A phenylalanine on a β-strand offers a binder a broad, nonpolar face to cover. One such ring lay at the site studied here, on the iron-binding zinc finger CDGSH type domain-containing protein of Trichuris.

Target sequence: MLVPAKMDDLCREVAVFAMGAAVGYLLCYGKVLPWKRDSPVNLSVDKENPKVVNNIDVEEIGDFKALCRCWRSKQFPFCDGSHTEHNAATGDNVGPVIIKRKV

Starting nanobody: QVQLVESGGGLVQPGGSLRLSCVDSRSSSLYSSMNWYRQAPGKERELVAALLPGGDTDYADSVKGRFTISRDNAKNTVYLQMRDLKPEDTAVYYCNLQPIPPGAESPWGQGTQVTVSS

Backbone model:
Amino acid sequence: MLVPAKMDDLCREVAVFAMGAAVGYLLCYGKVLPWKRDSPVNLSVDKENPKVVNNIDVEEIGDFKALCRCWRSKQFPFCDGSHTEHNAATGDNVGPVIIKRKV
Amino acid sequence: QVQLVESGGGLVQPGGSLRLSCVDSRSSSLYSSMNWYRQAPGKERELVAALLPGGDTDYADSVKGRFTISRDNAKNTVYLQMRDLKPEDTAVYYCNLQPIPPGAESPWGQGTQVTVSS
């Protein structure tokens, strides 16, 4: 049932509010949209394999090794300092894992 | 081949100071940790300090607060500043890379003798 012009104005105000709320809801949940998916952690290392796994025997560690945690090392899985450039560019705090013989 | 040359050792009294130098004549160390080790007579070689790629440092517990590792990239030189030296610091000191750059070997050098005695 349509009501006098006063009711038509109310329906318009409700519709504008509902549309604004829907837009606000979508902006809050922008992560649901396909182009807003999280970026991959591994951008470049061994992408032809479905999963990157490195095996290191304990004997290969010797006295000291530093292992990459940034996925940017050109000597992966070993640290080459690339985490420093990554941290400077992104504000991140990534460093290597240090494995060493304790004396 | 990586060629590292240690220098700066000597005889010093307890409480004294020395600065060791490790020169990387092949400029091989940009992407590796530059590490200092020591070996006392009759003991195994032990890690003393590490300078990681990117500048982070790590020290053995026995030398924390007394030793400082640093780098001068313009000279391709890593230093080990040793302060408050003790007789138990007496050893031959070596530097080496970890990991070794591709296509290279990094044999241990001659080292530099540090002797702390009264």

Numbering runs sequentially along each chain, without an antibody scheme. Nothing was measured in a laboratory: all structures were predicted, and each effect was judged by a computed interface score.

At the start, the target's Phe64 touched nanobody residues Ser33 (CDR1), Leu47 (framework), Ala50 and Leu52 (CDR2), and Gln98 (CDR3). Each candidate was made from, and compared with, the best design so far, called the incumbent. Changes always refer to the nanobody.

## Candidate 1: CDR2 aspartates

Asp56Asn and Asp58Ser together were inferior by the score. Asp56 had only grazed the target's His83, while Asp58 had lain against the target's Ile98 and formed a salt bridge with its Lys100. With both negative charges gone, the nanobody could not be placed reliably. Lost charge pairing may have contributed, but neither change was isolated. The starting design stayed the incumbent.

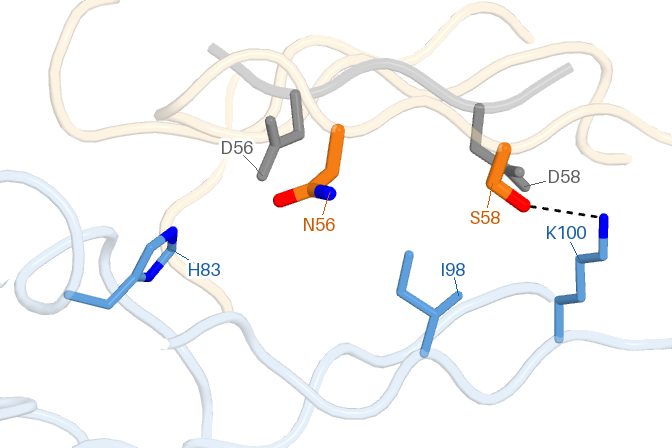
Asp58Ser and Asp56Asn near the target's His83, Ile98 and Lys100, with old side chains gray, new ones orange and target residues blue. Only one of the repeated predictions is pictured each time, with dashes for its possible hydrogen bonds; the description keeps to bonds found in a majority of the models.

## Candidate 2: positions 32, 100 and 104

With Ser32Tyr in CDR1 and Ile100Met and Ala104Gly in CDR3, the modelled interface improved. Ile100 had made no steady contact, whereas Met100 reached the target's Phe64, Lys65, Ala66 and Phe78, and its backbone hydrogen-bonded to Lys65. Positions 32 and 104 had no lasting contact before or after.

Elsewhere, the nanobody's Pro99 gained a backbone hydrogen bond to the target's Lys65, its Pro102 met Glu60, and its Asp61 lost a salt bridge to the target's Lys102. Flexible, unbranched methionine plausibly suited this largely nonpolar patch, though the credit belonged to the set. All three changes were carried forward.

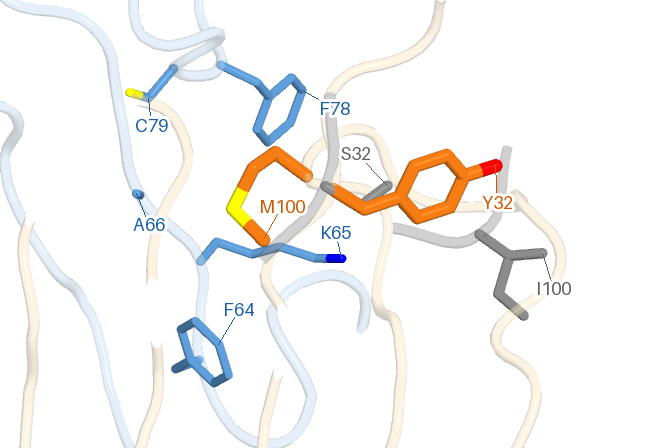
Ile100Met and Ser32Tyr with the target's Phe64, Lys65, Ala66 and Phe78, the old binder laid onto the new pose.

## Candidate 3: positions 30 and 98

Leu30Ser in CDR1 and Gln98Ile in CDR3 made a design superior by the score. Leu30 had lacked a stable contact, and Ser30 brushed the target's Gln75 and Asp80. The nanobody's Gln98 had touched Phe64 and hydrogen-bonded to its backbone; isoleucine gave up the bond but stayed against the residue. A nonpolar neighbour for the ring and a small polar residue near Gln75 both made chemical sense, although their effects could not be separated. This became the incumbent.

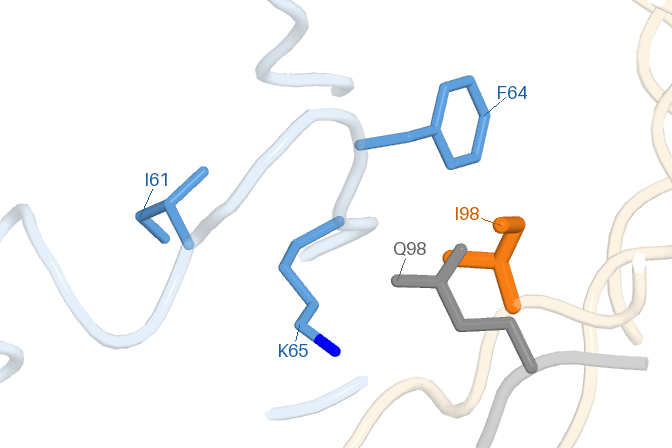
Gln98Ile beside the target's Ile61, Phe64 and Lys65.

## Candidate 4: two leucines

The modelled interface deteriorated with Tyr31Leu in CDR1 and Pro102Leu in CDR3. Leu31 touched the target's Gln75, as tyrosine had. Leu102 kept proline's contacts with the target's Glu60 and Phe78 and added Ile56. The contacts thus did not explain the decline, which may have reflected the loss of an aromatic ring or of proline's rigidity. Neither change was kept.

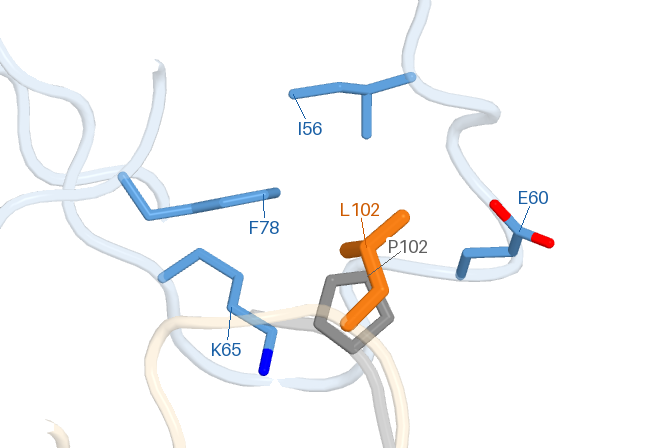
Pro102Leu with the target's Ile56, Glu60, Lys65 and Phe78.

## Candidate 5: positions 30, 98 and 100

Ser30Leu, Ile98Glu and Met100Leu proved far inferior by the score, and no dependable binding mode emerged. The incumbent's Ile98 and Met100 both rested on the target's Phe64, with Met100 extending to Lys65 and Ala66. Glutamate would put a charge against that ring, and leucine is branched and shorter than methionine. Either could have hurt, as could returning leucine to the polar surroundings of position 30. The set was discarded.

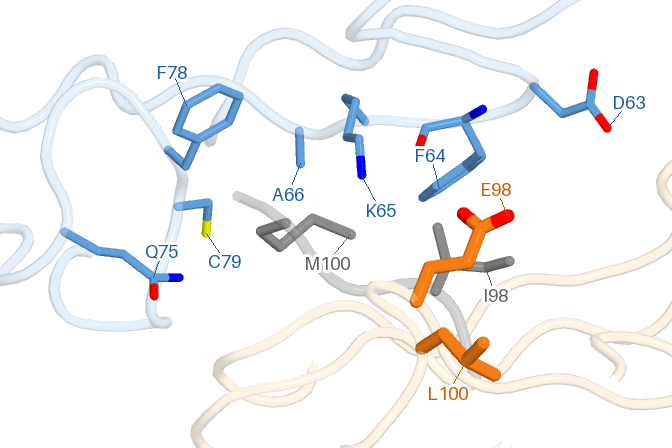
Met100Leu and Ile98Glu near the target's Phe64, Lys65 and Ala66, the variant laid onto the earlier pose.

## Candidate 6: position 52

Leu52Phe, alone in CDR2, made the modelled interface deteriorate sharply. Leucine had nestled against the target's Phe64 and Ile98, but with phenylalanine the complex could not be modelled with confidence. Both side chains are hydrophobic, so the likely difficulty was shape: a rigid ring may not fit where leucine did. Leu52 stayed.

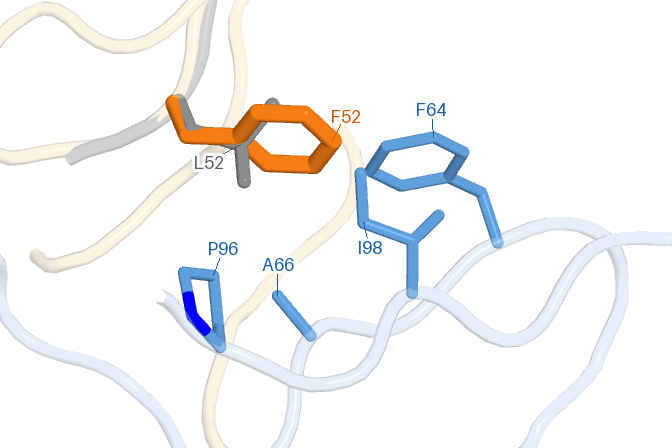
Leu52Phe among the target's Phe64, Ala66, Pro96 and Ile98, the variant laid onto the earlier pose.

## Candidate 7: position 101

Pro101Met in CDR3 was far inferior by the score. Proline had touched the target's Gln75, and methionine reached both Gln75 and Phe78. The nanobody's Asn35 also met the target's Phe64, and its Tyr37 touched and hydrogen-bonded to Asp63. These gains could not account for the result. Proline restricts the backbone, so its main role may have been to hold CDR3 in shape. It was retained.

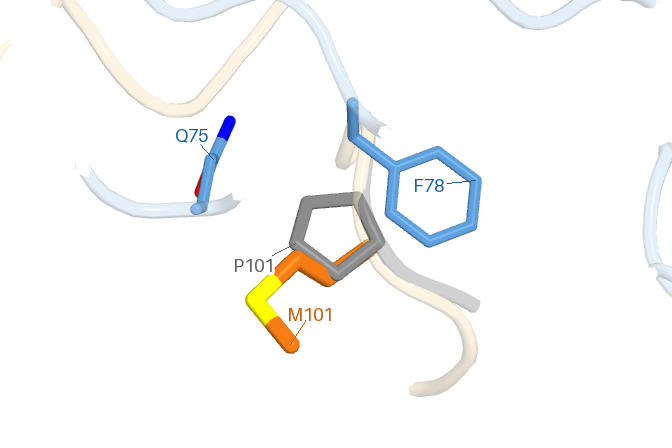
Pro101Met beside the target's Gln75 and Phe78.

## Candidate 8: along CDR2

Under Leu52Ile, Gly54Glu and Asp56Gln, the modelled interface deteriorated severely. In the incumbent, Leu52 met the target's Phe64 and Ile98, the Gly54 backbone hydrogen-bonded to Thr84, and Asp56 hydrogen-bonded to His83. The candidate had no trustworthy placement. Isoleucine branches nearer the backbone than leucine, glutamate adds bulk and charge, and glutamine is longer than aspartate and neutral. Any of these might have disturbed the loop, and none was kept.

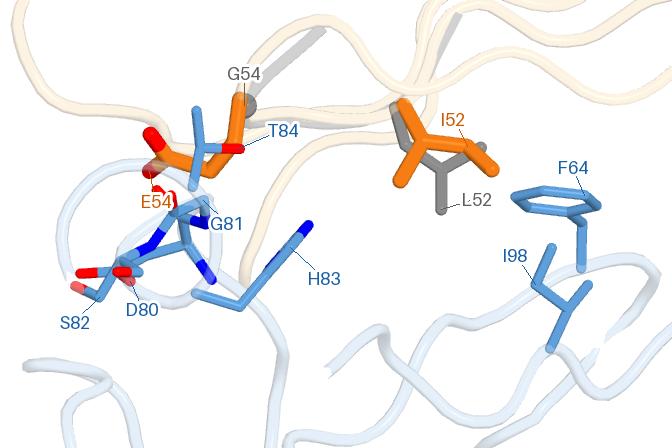
Leu52Ile and Gly54Glu near the target's Phe64, His83, Thr84 and Ile98, the variant laid onto the earlier pose.

## Candidate 9: position 58

Asp58Glu in CDR2 left the score essentially unchanged. The longer acid still touched the target's Ile98 but no longer formed the salt bridge with Lys100. That particular bridge therefore appeared dispensable, at least while the negative charge remained. The incumbent kept Asp58.

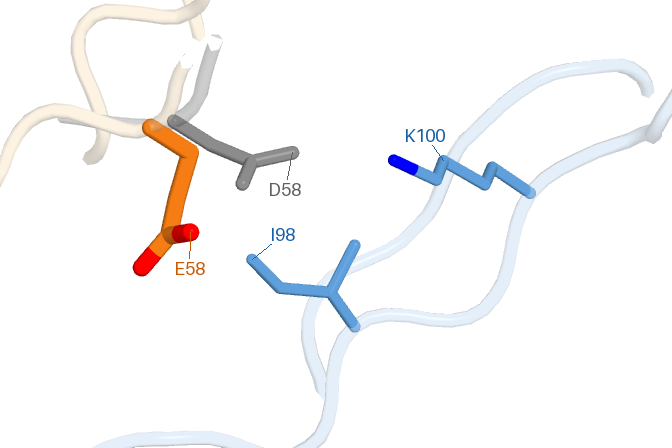
Asp58Glu with the target's Ile98 and Lys100.

## Candidate 10: positions 30, 99 and 101

The combination of Ser30Gly, Pro99Ile and Pro101Val was markedly inferior by the score, and its position on the target was uncertain. Ser30 had made only slight contact, but the nanobody's Pro99 had supplied a backbone hydrogen bond to the target's Lys65, and Pro101 had leaned on Gln75. Isoleucine and valine preserve nonpolar character without locking the backbone, so CDR3 may have loosened. The incumbent stood.

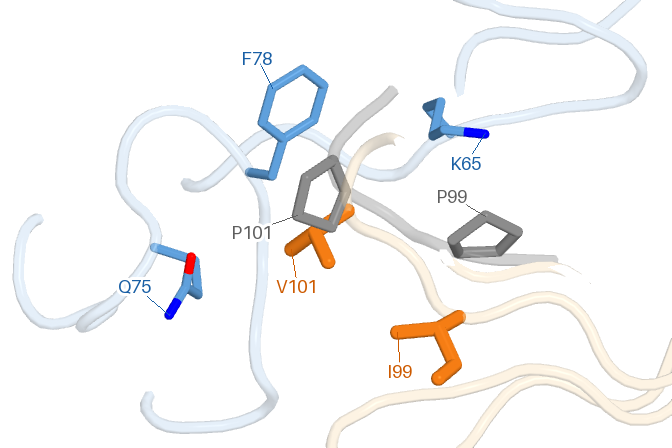
Pro101Val and Pro99Ile near the target's Lys65, Gln75 and Phe78.

## Candidate 11: positions 33 and 101

Ser33Leu in CDR1 with Pro101Asp in CDR3 brought a steep deterioration of the modelled interface, leaving no credible pose. Ser33 had already reached the target's Phe64, so leucine may have crowded the ring. However, replacing Pro101, the neighbour of the target's Gln75, had been very costly by itself, so the effect of Leu33 remained unknown. Both changes were dropped.

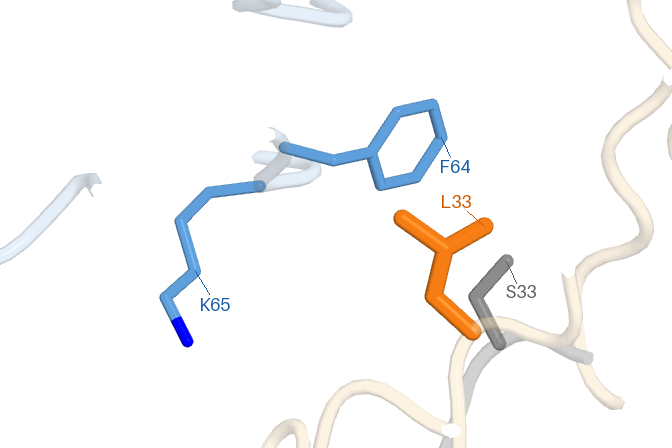
Ser33Leu beside the target's Phe64 and Lys65, the variant laid onto the earlier pose.

## Candidate 12: positions 33, 52 and 54

Ser33Ile, Leu52Tyr and Gly54Tyr were inferior by a wide margin, and the prediction settled on no reliable arrangement. All three enlarged residues that already met the target: Ser33 at Phe64, Leu52 at Phe64 and Ile98, and Gly54 at Thr84. Crowding was a reasonable inference, consistent with the earlier ring at position 52. The incumbent was unchanged.

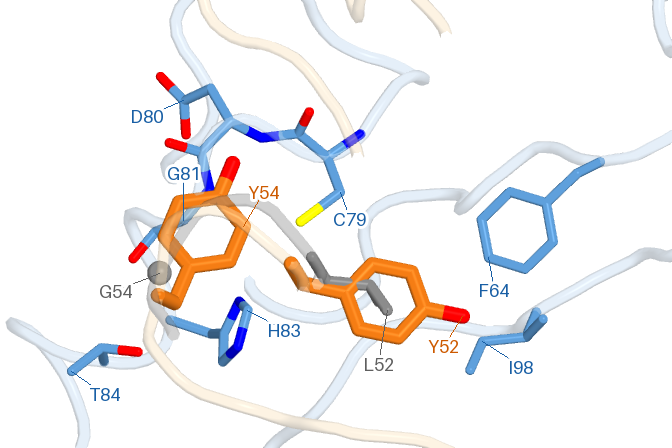
Leu52Tyr and Gly54Tyr near the target's Phe64, Thr84 and Ile98, the variant laid onto the earlier pose.

## Candidate 13: positions 53 and 54

With Pro53Glu and Gly54Ser in CDR2, the modelled interface deteriorated greatly, and the docking became uncertain. Pro53 had rested against the target's Asp80, which a glutamate could repel. Gly54, whose backbone bonded to the target's Thr84, can adopt angles that are less favorable for serine. The pair may have reshaped the turn, and it was set aside.

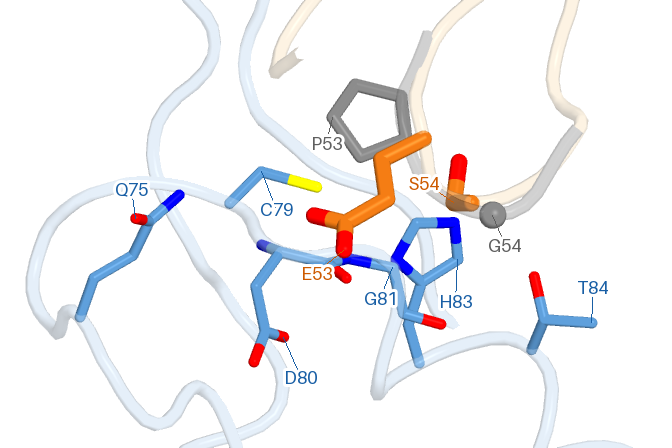
Pro53Glu and Gly54Ser near the target's Asp80, Gly81 and Thr84, the variant laid onto the earlier pose.

## Candidate 14: positions 56 and 101

Asp56Lys in CDR2 and Pro101Thr in CDR3 gave a design far inferior by the score, without a convincing placement. Lysine reversed the charge at position 56 and could not accept a hydrogen bond from the target's His83 as aspartate could. Threonine removed the proline beside the target's Gln75, which might have been enough alone. Neither was carried forward.

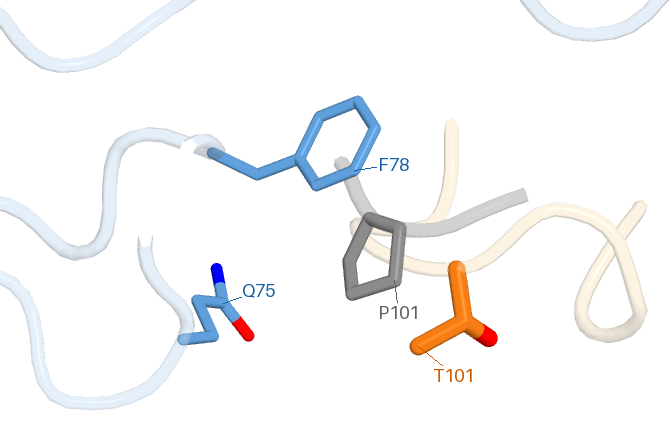
Pro101Thr with the target's Gln75 and Phe78, the variant laid onto the earlier pose.

## Candidate 15: positions 54 and 102

The modelled interface deteriorated heavily after Gly54Asp in CDR2 and Pro102Gly in CDR3, and no pose could be trusted. Aspartate added a side chain where the backbone had bonded to the target's Thr84. Glycine removed the ring that had touched the target's Glu60 and Phe78. One loop may have lost freedom it needed while the other gained too much. The incumbent remained.

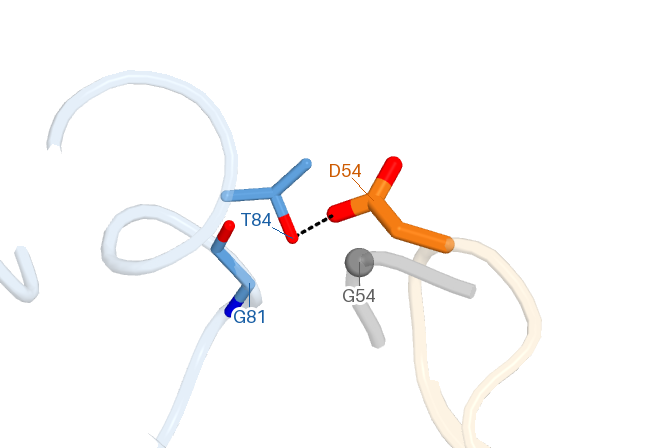
Gly54Asp beside the target's Gly81 and Thr84.

## Candidate 16: position 99

Pro99Trp in CDR3 was inferior by the score. The backbone hydrogen bond to the target's Lys65 survived, and the large indole found no new partner. With contacts unchanged, the cost was unexplained, though lost rigidity would fit both this result and the earlier candidate carrying isoleucine here. Pro99 was kept.

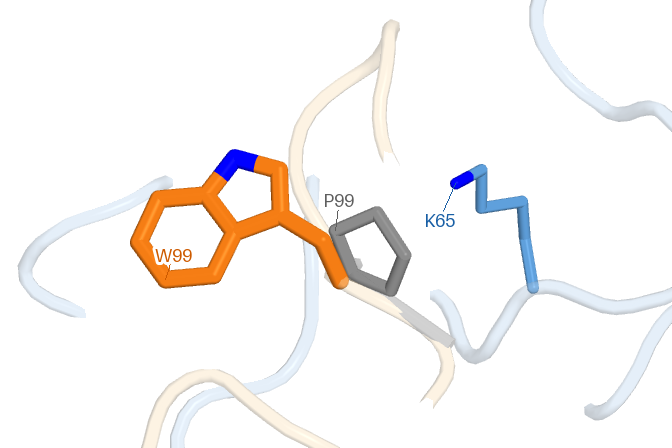
Pro99Trp next to the target's Lys65.

## Candidate 17: position 34

Met34Thr in CDR1 was superior by the score. Neither methionine nor threonine had steady contact with the target, but the nanobody's Ser30 gained a backbone hydrogen bond to the target's Gln75. Position 34 usually points into a nanobody's core, so a smaller residue may have let CDR1 settle differently. The effect was apparently indirect, and this design became the incumbent.

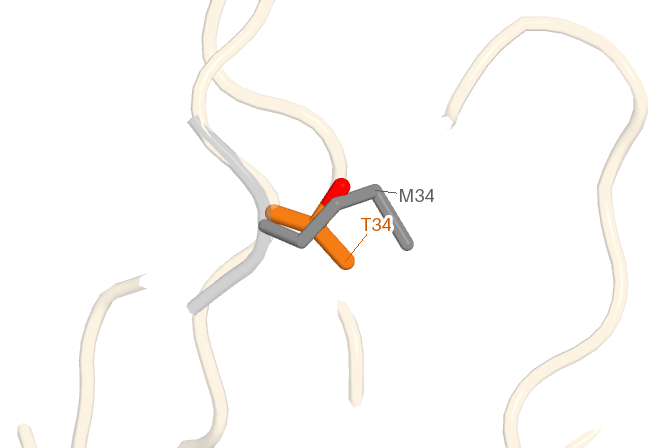
Met34Thr, with no target residue close enough to be drawn.

## Candidate 18: positions 54, 56 and 101

Gly54Ala, Asp56Glu and Pro101Asn made the modelled interface deteriorate drastically, with no well-defined complex. Gly54 and Asp56 had hydrogen-bonded to the target's Thr84 and His83. In this incumbent, Pro101 touched the target's Gln75 and Phe78 and made a backbone hydrogen bond to Lys65. The two CDR2 changes were chemically modest, but losing the proline again obscured their effect. All were rejected.

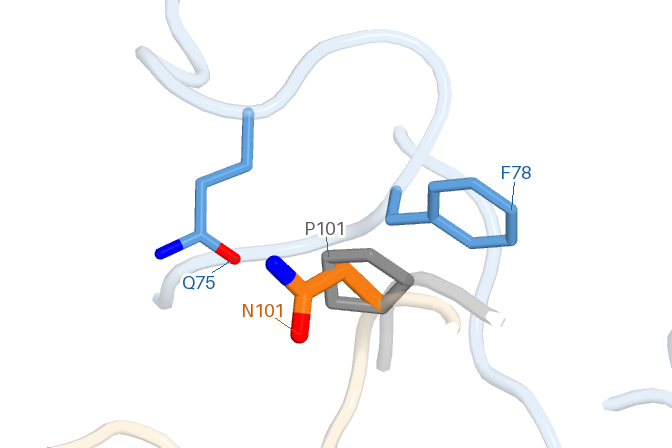
Pro101Asn beside the target's Gln75 and Phe78.

## The resulting design

Candidate 17 was the overall best, carrying Leu30Ser, Ser32Tyr, Met34Thr, Gln98Ile, Ile100Met and Ala104Gly. It was far superior to the start by the score, although its predicted interface reached only moderate confidence.

Final sequence: QVQLVESGGGLVQPGGSLRLSCVDSRSSSSYYSTNWYRQAPGKERELVAALLPGGDTDYADSVKGRFTISRDNAKNTVYLQMRDLKPEDTAVYYCNLIPMPPGGESPWGQGTQVTVSS

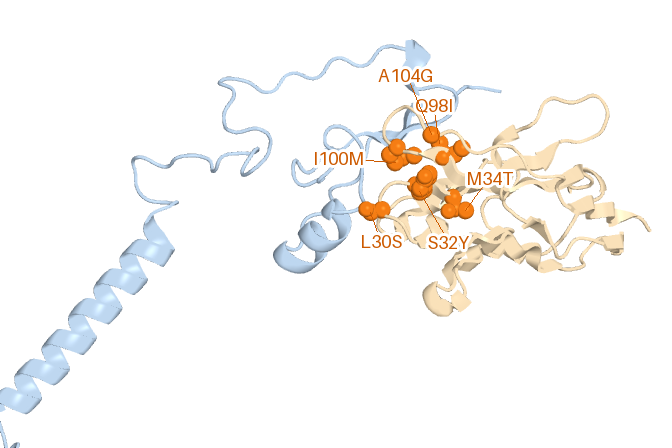
The whole final complex, with the target pale blue, the binder pale orange and side chains that differ from the start as orange spheres.

## What the target asked of a binder

The predictions favored close, mostly nonpolar cover for the target's Phe64, supplied by the nanobody's Leu47, Leu52, Ile98 and Met100 together with small Ser33 and Ala50. Leucine at 52 was strongly preferred to phenylalanine.

In CDR3, they favored prolines at 99, 101 and 102, with backbone hydrogen bonds to the target's Lys65 and contacts with Glu60, Gln75 and Phe78. The evidence was firmest at 99 and 101, where replacements were tried singly.

In CDR2, they favored keeping Pro53 by the target's Asp80, Gly54 by Thr84 and Asp56 by His83, although these were only changed in combinations. Either acid served at 58. In CDR1, the preferred design had Ser30 by the target's Gln75 and Thr34 away from the interface.

The changes to avoid, by these predictions, were replacing the CDR3 prolines or putting a ring at 52 and, less certainly, adding any side chain at 54 or crowding Phe64 with bulk or charge. Extra contacts alone did not make a better modelled interface.